Q: The target is phosphoenolpyruvate guanylyltransferase from Chloroflexota.

Target sequence: MTIWAIVPVKPLRRGKSRLAERLTEDERAELNSLLLAHTLKTLKETPKIDEVLVVSRDPKALAIAHDLDARTIREDGSPHLNVALERATAVAKMYEAKSVLVLPADLPLISQADIEKLLSAANGSKRVVIITPDRHKNGTNALLTSPVGLIKYDYGEKSFGRHCELAQKAGARLKVCELPSIELDLDLPEDLELVAKEINFSFGDKKSLGL

Starting nanobody sequence: QVQLVESGGGLVQPGGSLRLSCAASGFSLPESSEELHGWFRQAPGQGLEAVAAISDADEPFYYADSVKGRFTISRDNSKNTLYLQMNSLRAEDTAVYYCAADERTPGKKRYYQFYWGQGTLVTVSS

Computed backbone of the complex, before any changes:
């Protein structure tokens, strides 16, 4: 079974605007770079992930991906996230991927073990959707579909519920994986407090973030 | 900068044939079998579908089940052009067809950056 991970990445200097009261633009850009590298290293170290595909318009994000031996799609303009993911998924299918895992680059606590738990939940199923929400059960922090293209992407506000409905309409087995490390995305000032407690654990010796 | 330009779309009757071309510019010629060139399509109200792909060794390695035996992908490296020969066309082949390719970076680890064309419309209608 061939599994591709797709990681959409906003420009590194534009993300985390809600953290501006706490971090300078340069600090936010460095944080985003470290989160991307952590996500890609974790995926590349996971044996069941056959390929990693980064989708971004930001040349620096693409360069980080290439340094970590990930494939890239360079976006022109600012396509909606769902359009970007549809294109990336079509590329994965052209390479005959059986399953796609969509994962954002802002999960500071993600680990190989958590990814393996997610992938194991799909074992034996021919038509499956595996989903992990954010902490508020509003958005989608991980989405595995098998076969590729089984449901349309509908990311955005309340996407967790919409993706679950799409899976049911497709007649897929739906599995909700509540994994705290995947549920925690770094987006709000409150999240910095959670990350600061775990920063040495999640990033090893990345103490220079000043969190 | 890489540019992919599709041509050859148009109106054709069911059972007819059409040949799409994709001219590439600013694109280094592939040196390995891992560089891919492919065709994708999007029918009205449908998602994007991978149609066909060809390796650097001019070996087709992917056809969608819906087009097997009817479509043939090929490439002319001397013209830096990718082709899609479409035979026995059906109404459900009506779509915008996109050419896409990976760019290779000489002297580096595997470096893949995927590029897309603007699309060309194929209409199959009686």
């Amino acid at each position: 079974m061939t599994i591709w991970a797709i990681v959409p990445v906003k420009p590194l200097r534009r993300g985390k605007s809600r953290l501006a009261e706490r971090l300078t633009e340069d600090e936010r850009a460095e944080l985003n770079s470290l989160l991307l590298a952590h996500t890609l290293k974790t995926l590349k170290e996971t044996p069941k992930i056959d390929e990693v595909l980064v989708v971004s318009r930001d040349p620096k994000a693409l360069a980080i991906a290439h340094d970590l031996d990930a494939r890239t799609i360079r976006e022109d303009g600012s396509p909606h996230l769902n359009v970007a993911l549809e294109r990336a998924t079509a590329v994965a299918k052209m390479y005959e991927a059986k399953s796609v895992l969509v994962l954002p680059a802002d999960l500071p606590l993600i680990s190989q073990a958590d990814i393996e738990k997610l992938l194991s939940a799909a074992n034996g199923s021919k038509r499956v959707v595996i989903i992990t929400p954010d902490r508020h059960k509003n958005g989608t922090n991980a989405l595995l579909t098998s076969p590729v293209g089984l449901i349309k992407y509908d990311y955005g506000e309340k996407s967790f519920g919409r993706h679950c409905e799409l899976a049911q309409k497709a007649g897929a087995r739906l599995k909700v994986c509540e994994l705290p490390s995947i549920e925690l995305d770094l987006d709000l000032p409150e999240d910095l407090e959670l990350v600061a407690k775990e920063i040495n654990f999640s990033f090893g010796d990345k103490k220079s973030l000043g969190l | 900068q890489v540019q992919l330009v599709e041509s050859g779309g148009g109106l054709v009757q069911p059972g007819g044939s059409l040949r799409l071309s994709c001219a590439a510019s600013g694109f280094s010629l592939p040196e390995s079998s891992e560089e891919l060139h492919g065709w994708f399509r999007q029918a009205p109200g449908q998602g994007l579908e991978a149609v066909a792909a060809i390796s650097d060794a001019d070996e087709p390695f992917y056809y969608a089940d819906s087009v097997k035996g009817r479509f043939t992908i090929s490439r002319d490296n001397s013209k830096n052009t990718l082709y899609l020969q479409m035979n026995s066309l059906r109404a459900e082949d009506t779509a915008v067809y996109y050419c896409a390719a990976d760019e290779r970076t000489p002297g580096k680890k595997r470096y893949y950056q995927f590029y897309w064309g603007q699309g060309t419309l194929v209409t199959v209608s009686s």

All structures and outcomes here come from comparing computed predictions, not from measurements.

With each chain numbered sequentially, what does L36F+R110N do to the binder?

A: It causes a large predicted loss. In the parent sequence, binder L36 in CDR1 rests against target M94 and Y95, while R110 in CDR3 forms a salt bridge with target E51. The variant has no reliable modelled placement, so neither replacement can be singled out.

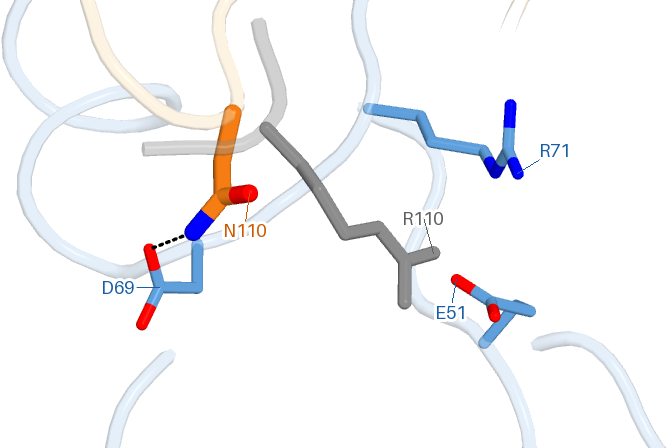
R110N is shown with the old side chain in gray, the new one in orange, and target E51, D69 and R71 in blue. These views use one predicted model apiece and draw its polar contacts as dashes; some don't hold up in repeat predictions, and the text doesn't count them.

Q: What about Q113D, in CDR3?

A: It underperforms in silico. Glutamine lies against target R74, whereas aspartate hydrogen-bonds to target T72, and the backbone of binder Y112 loses its bond to target H66. No salt bridge forms with R74, so reach may matter more here than negative charge.

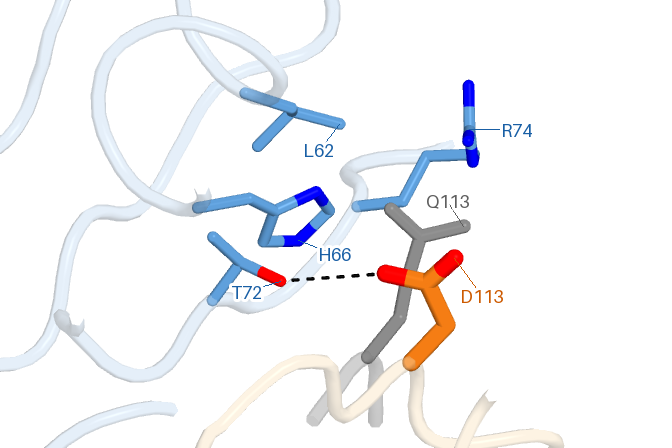
Q113D is shown with target L62, H66, T72 and R74.

Q: How does R110H+Y112T fare?

A: The prediction is essentially unchanged. Histidine gives up the salt bridge to target E51, and threonine loses contact with target H66 and R71 but keeps the backbone bonds to T72. New contacts, including a salt bridge from binder K108 to target D67, may compensate. Neither replacement is kept.

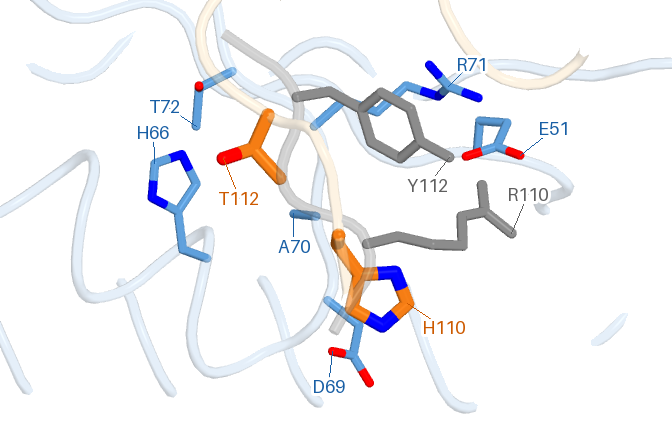
R110H+Y112T appears beside target E51, H66, D69, A70, R71 and T72.

Q: And R110G?

A: It comes out level with the parent sequence, which stays. Arginine pairs with target E51 but also sits near the positive target R71. Glycine removes both attraction and repulsion, which may roughly cancel, and its backbone bonds to target D69.

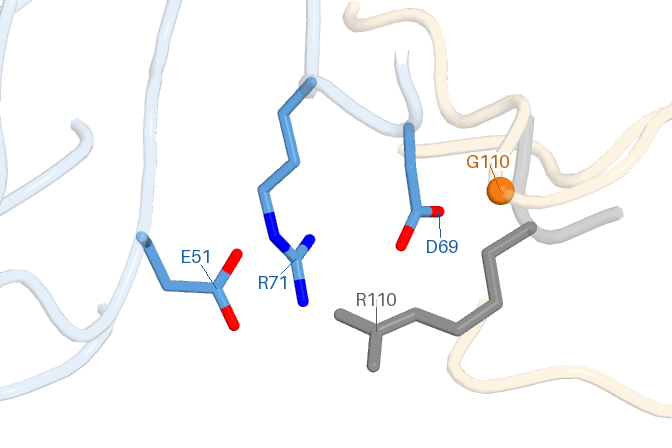
R110G is drawn with target E51, D69 and R71.

Q: What happens with F114W?

A: There is no clear predicted change, so phenylalanine stays. Both rings at this CDR3 position cover the hydrophobic target residues I73, V91 and M94. Tryptophan also reaches target Y95, but the backbone pairing with target T72 is lost, perhaps offsetting the extra surface.

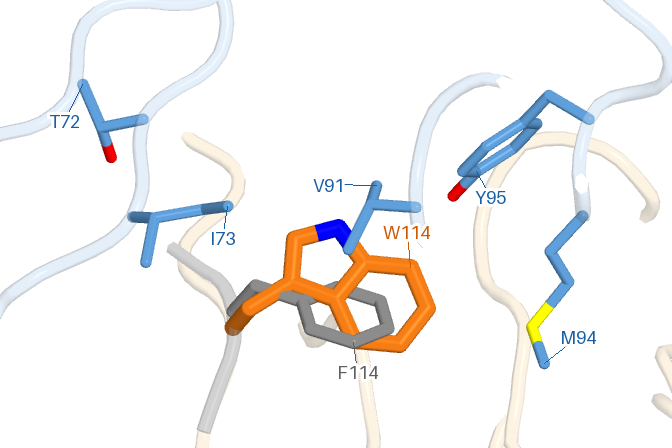
F114W is shown with target T72, I73, V91, M94 and Y95.

Q: What does L36R do in CDR1?

A: It brings a large predicted gain and enters the parent sequence. Like leucine, arginine lies against target M94 and Y95, but it adds a salt bridge to target E96 and a hydrogen bond to the M94 backbone, while its own backbone bonds to Y95. A long stem with a charged tip seems to suit a hydrophobic patch with an acidic edge. Framework contacts also rearrange, with binder V2 gaining a backbone bond to target R74, so the benefit may not be entirely local.

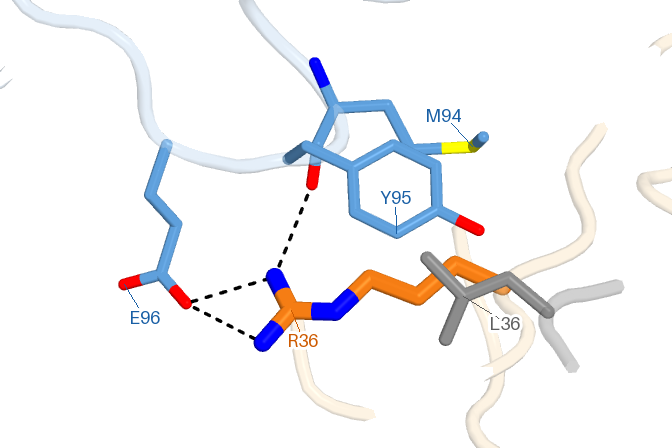
L36R appears with target M94, Y95 and E96.

Q: How about D102Q, in CDR3?

A: This variant outperforms in silico and is carried forward. Glutamine keeps the hydrogen bond to target Y95 and gives up the salt bridge to target R71. Elsewhere, binder V2 settles against target R74, and binder F114 against Y95. That added packing may outweigh the lost charge pair.

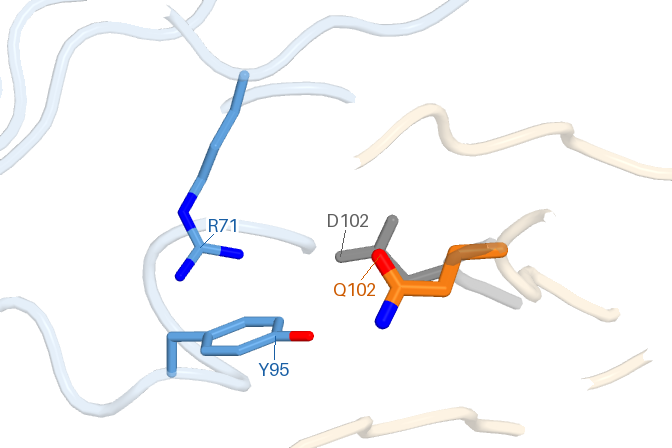
D102Q is drawn beside target R71 and Y95.

Q: What comes of K108Y, in the same loop?

A: It makes no appreciable difference in silico and is not adopted. Lysine has no consistent partner here, while tyrosine lies against target H66 and D67 and hydrogen-bonds to the latter. Binder Y112 meanwhile loses its packing against target R71, so this may be an even trade.

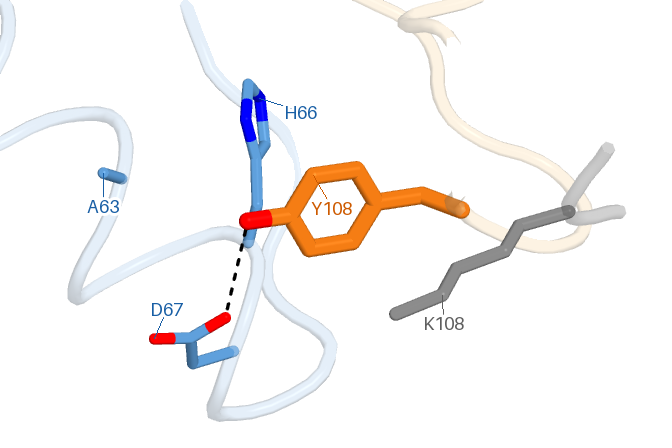
K108Y is shown with target A63, H66 and D67.

Q: And next door, K109P?

A: The predicted loss is large. Neither residue touches the target consistently, and binder K108 even gains a salt bridge to target D67, so the contacts do not explain it. Proline may restrict the CDR3 backbone unfavorably.

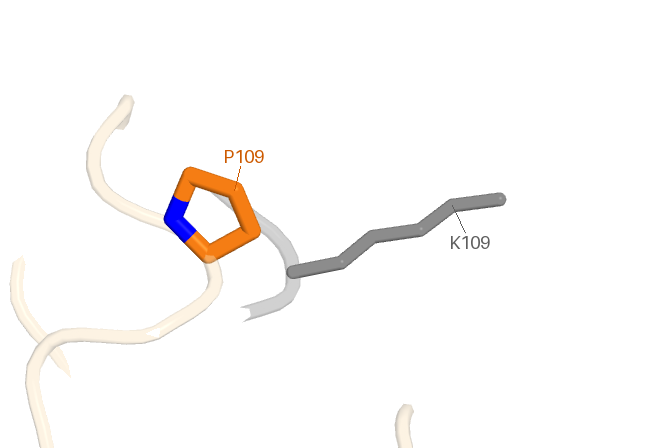
K109P is shown with no target residue near enough to draw.

Q: What is the result of R110N+Q113I?

A: It underperforms by a wide margin in silico. Binder R110 has no stable contact in this parent sequence, and asparagine only grazes the target. Isoleucine still meets target R74 but loses glutamine's contact with target H66 and cannot make its side-chain hydrogen bond to T72. The binder shifts, and its V2 leaves R74. Losing the glutamine is a plausible cause, though this pair does not isolate it.

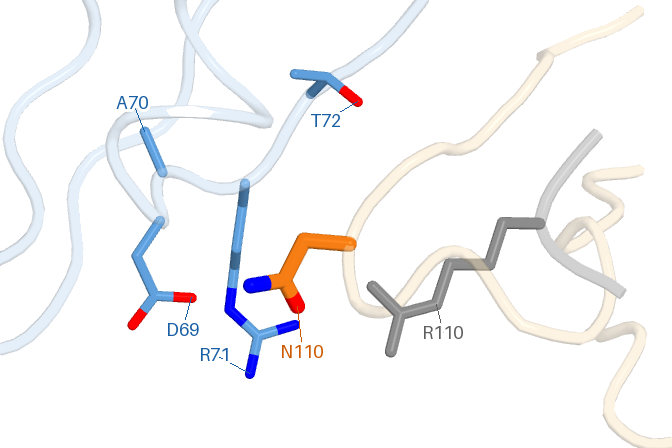
R110N is shown with target D69, A70, R71 and T72, with the old binder overlaid on the new pose.

Q: What about R110H alone?

A: The predicted outcome is neutral, and arginine stays. Neither side chain holds a steady contact with the target, which suggests that this position contributes little.

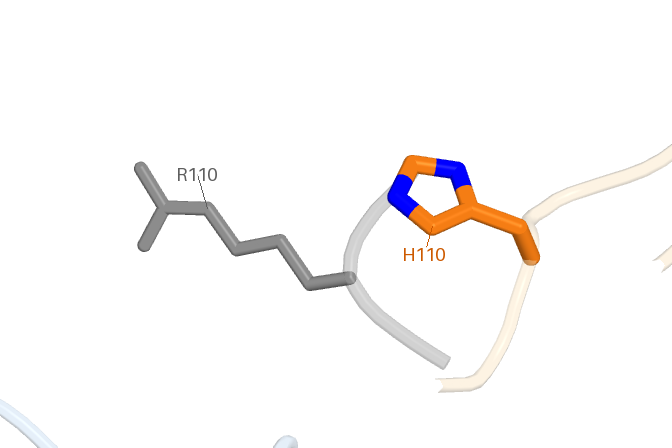
R110H is shown with the old binder overlaid on the new pose and no target residue close enough to draw.

Q: How does T105I+Y111A compare?

A: It gives a predicted gain, and both CDR3 replacements join the parent sequence. Isoleucine reaches target H66, where threonine has no lasting contact, and alanine still touches H66 without tyrosine's bulk. Binder Q113 gains a hydrogen bond to that histidine, and binder K108 pairs with target D67. The loop may fit this helix better, but the credit cannot be divided between the replacements.

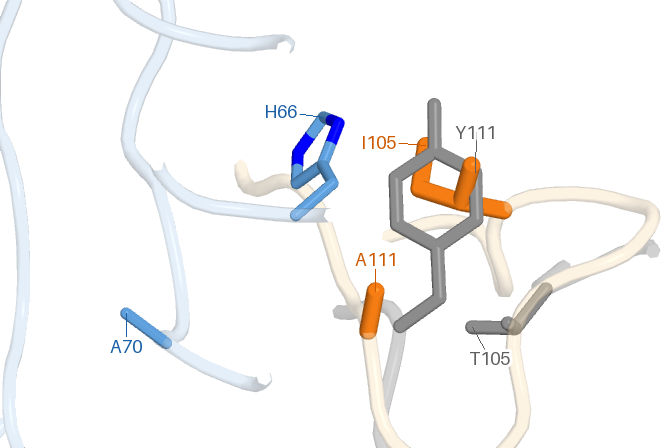
T105I+Y111A appears with target H66 and A70.

Q: What does Q102M+Q113N do?

A: A large predicted loss follows. Methionine merely brushes target Y95, losing the hydrogen bond. Asparagine stays against target R74 but drops the bonds to target H66 and T72, possibly because it is one carbon shorter than glutamine. Binder V2 also leaves R74, and binder E35 loses its salt bridge to target R71. Either replacement, or both, could be responsible.

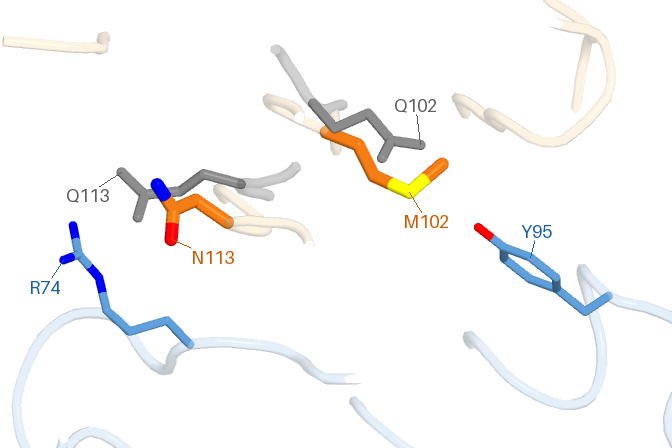
Q102M+Q113N is shown with target R74 and Y95, with the old binder overlaid on the new pose.

Q: And R110N by itself?

A: It ties with the parent sequence in silico and is not kept. Arginine only skims target D69, and asparagine finds no regular partner. This points toward L36F and Q113I as the causes of the earlier losses involving R110N, although those variants have different parent sequences.

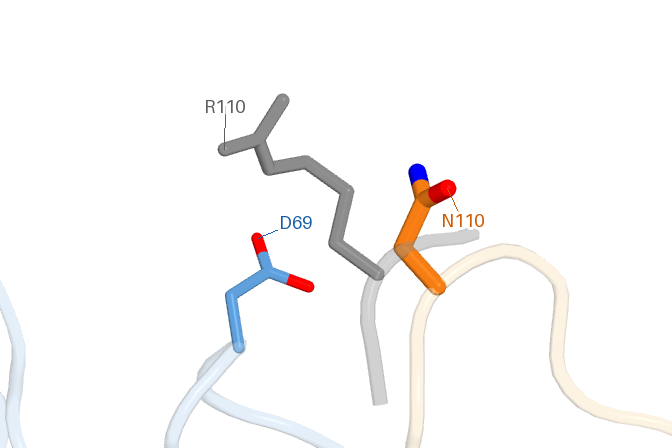
R110N is drawn with target D69.

Q: What does K108Y do in the current parent sequence?

A: The prediction hardly moves, so lysine remains. This time tyrosine displaces a salt bridge to target D67, offering a hydrogen bond to it and packing against target H66 and D67. The two ways of meeting this helix appear comparable.

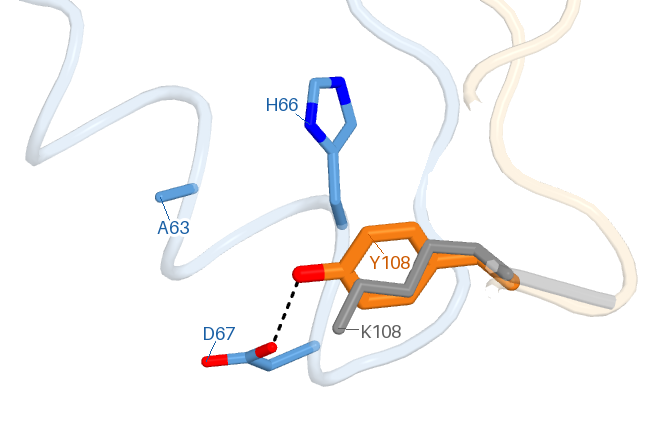
K108Y appears beside target A63, H66 and D67.

Q: How does E35L+R36L fare in CDR1?

A: It performs about equally in silico and is not carried forward. Binder position 35 loses its salt bridge to target R71 and hydrogen bond to target Y95. Position 36 loses the bridge to target E96 but retains its packing against target M94 and Y95 and its backbone bond to Y95. New bonds from binder E34 to Y95 and binder Q42 to target E86 may compensate. Despite its earlier gain, arginine is not indispensable in this setting.

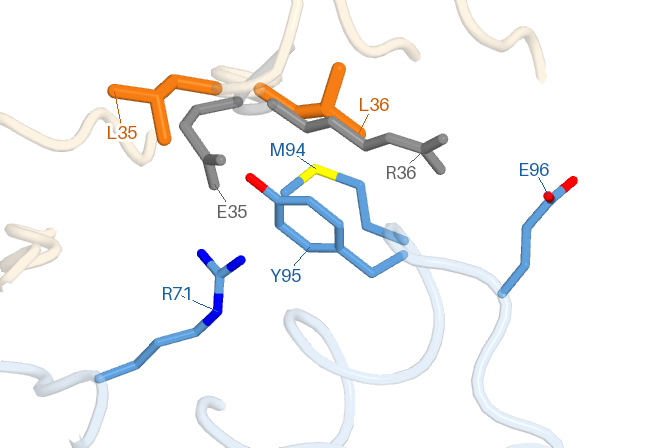
E35L+R36L is shown with target R71, M94, Y95 and E96.

Q: What about E35D+Y112S?

A: Neither gain nor loss is predicted, and the parent sequence stands. The shorter aspartate loses the bonds to target R71 and Y95, while serine picks up a hydrogen bond to R71 and preserves the backbone pairing with target T72. Binder position 112 seems to work mainly through its backbone.

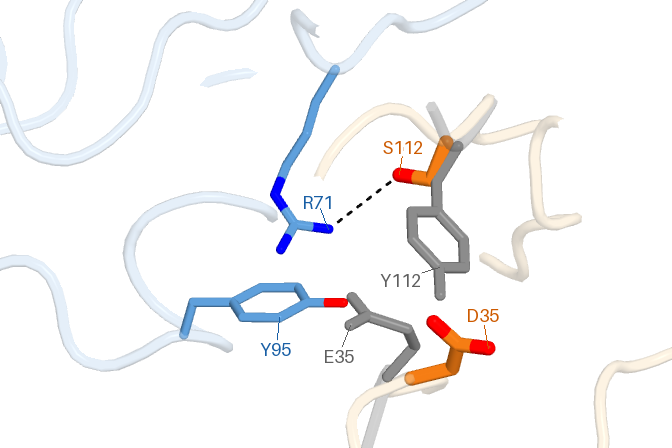
E35D+Y112S is drawn with target R71 and Y95.

Q: And Y115Q, in CDR3?

A: It underperforms heavily in silico. Tyrosine lies against target R74, whereas glutamine hydrogen-bonds to it. Binder V2 also loses its packing against R74, and binder W116 against target A90. An aromatic face can support arginine's flat charged group, and a hydrogen bond appears to be a poor substitute here.

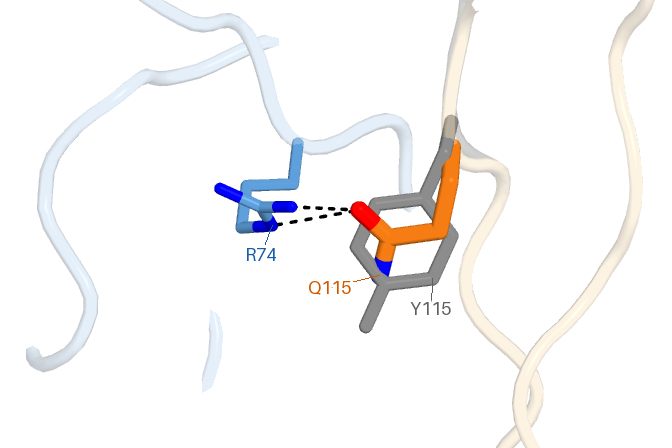
Y115Q is shown beside target R74.

Q: Which design is best overall?

A: The one carrying L36R+D102Q+T105I+Y111A, which far outperforms the start in silico and has a confidently predicted interface.

Final sequence: QVQLVESGGGLVQPGGSLRLSCAASGFSLPESSEERHGWFRQAPGQGLEAVAAISDADEPFYYADSVKGRFTISRDNSKNTLYLQMNSLRAEDTAVYYCAAQERIPGKKRAYQFYWGQGTLVTVSS

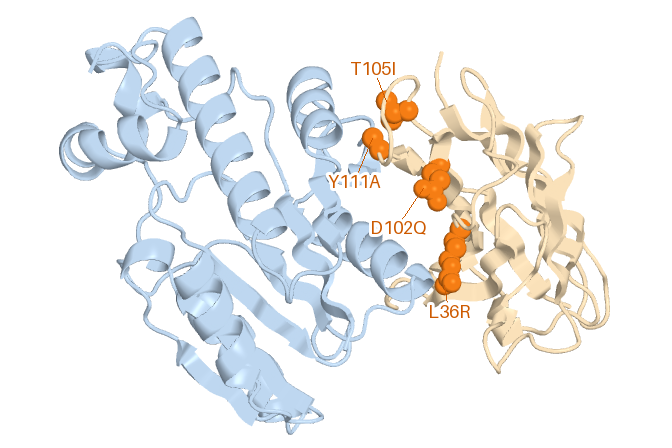
The whole final complex shows the target in pale blue, the binder in pale orange, and side chains that differ from the start as orange spheres.

Q: What does this target want from a binder?

A: The predictions favor a CDR3 that pairs its backbone with the target strand at T72 and R74, through binder positions 112 and 114. Aromatic binder residues F114 and W116 cover the hydrophobic surface around target V91, and binder Y115 lies against R74. Glutamine suits binder position 113, reaching target H66 and T72, and position 102, bonding to target Y95.

Around that core, they favor binder I105 together with A111 against target H66. Binder position 36 should cover target M94 and Y95, with arginine also reaching E96, though leucine serves alongside E35L. Binder positions 35, 108, 110 and 112 tolerate some variety. The predictions argue against proline at 109, glutamine at 115 and aspartate at 113. Less certainly, since the evidence comes from paired replacements, they also disfavor asparagine or isoleucine at 113, methionine at 102 and phenylalanine at 36.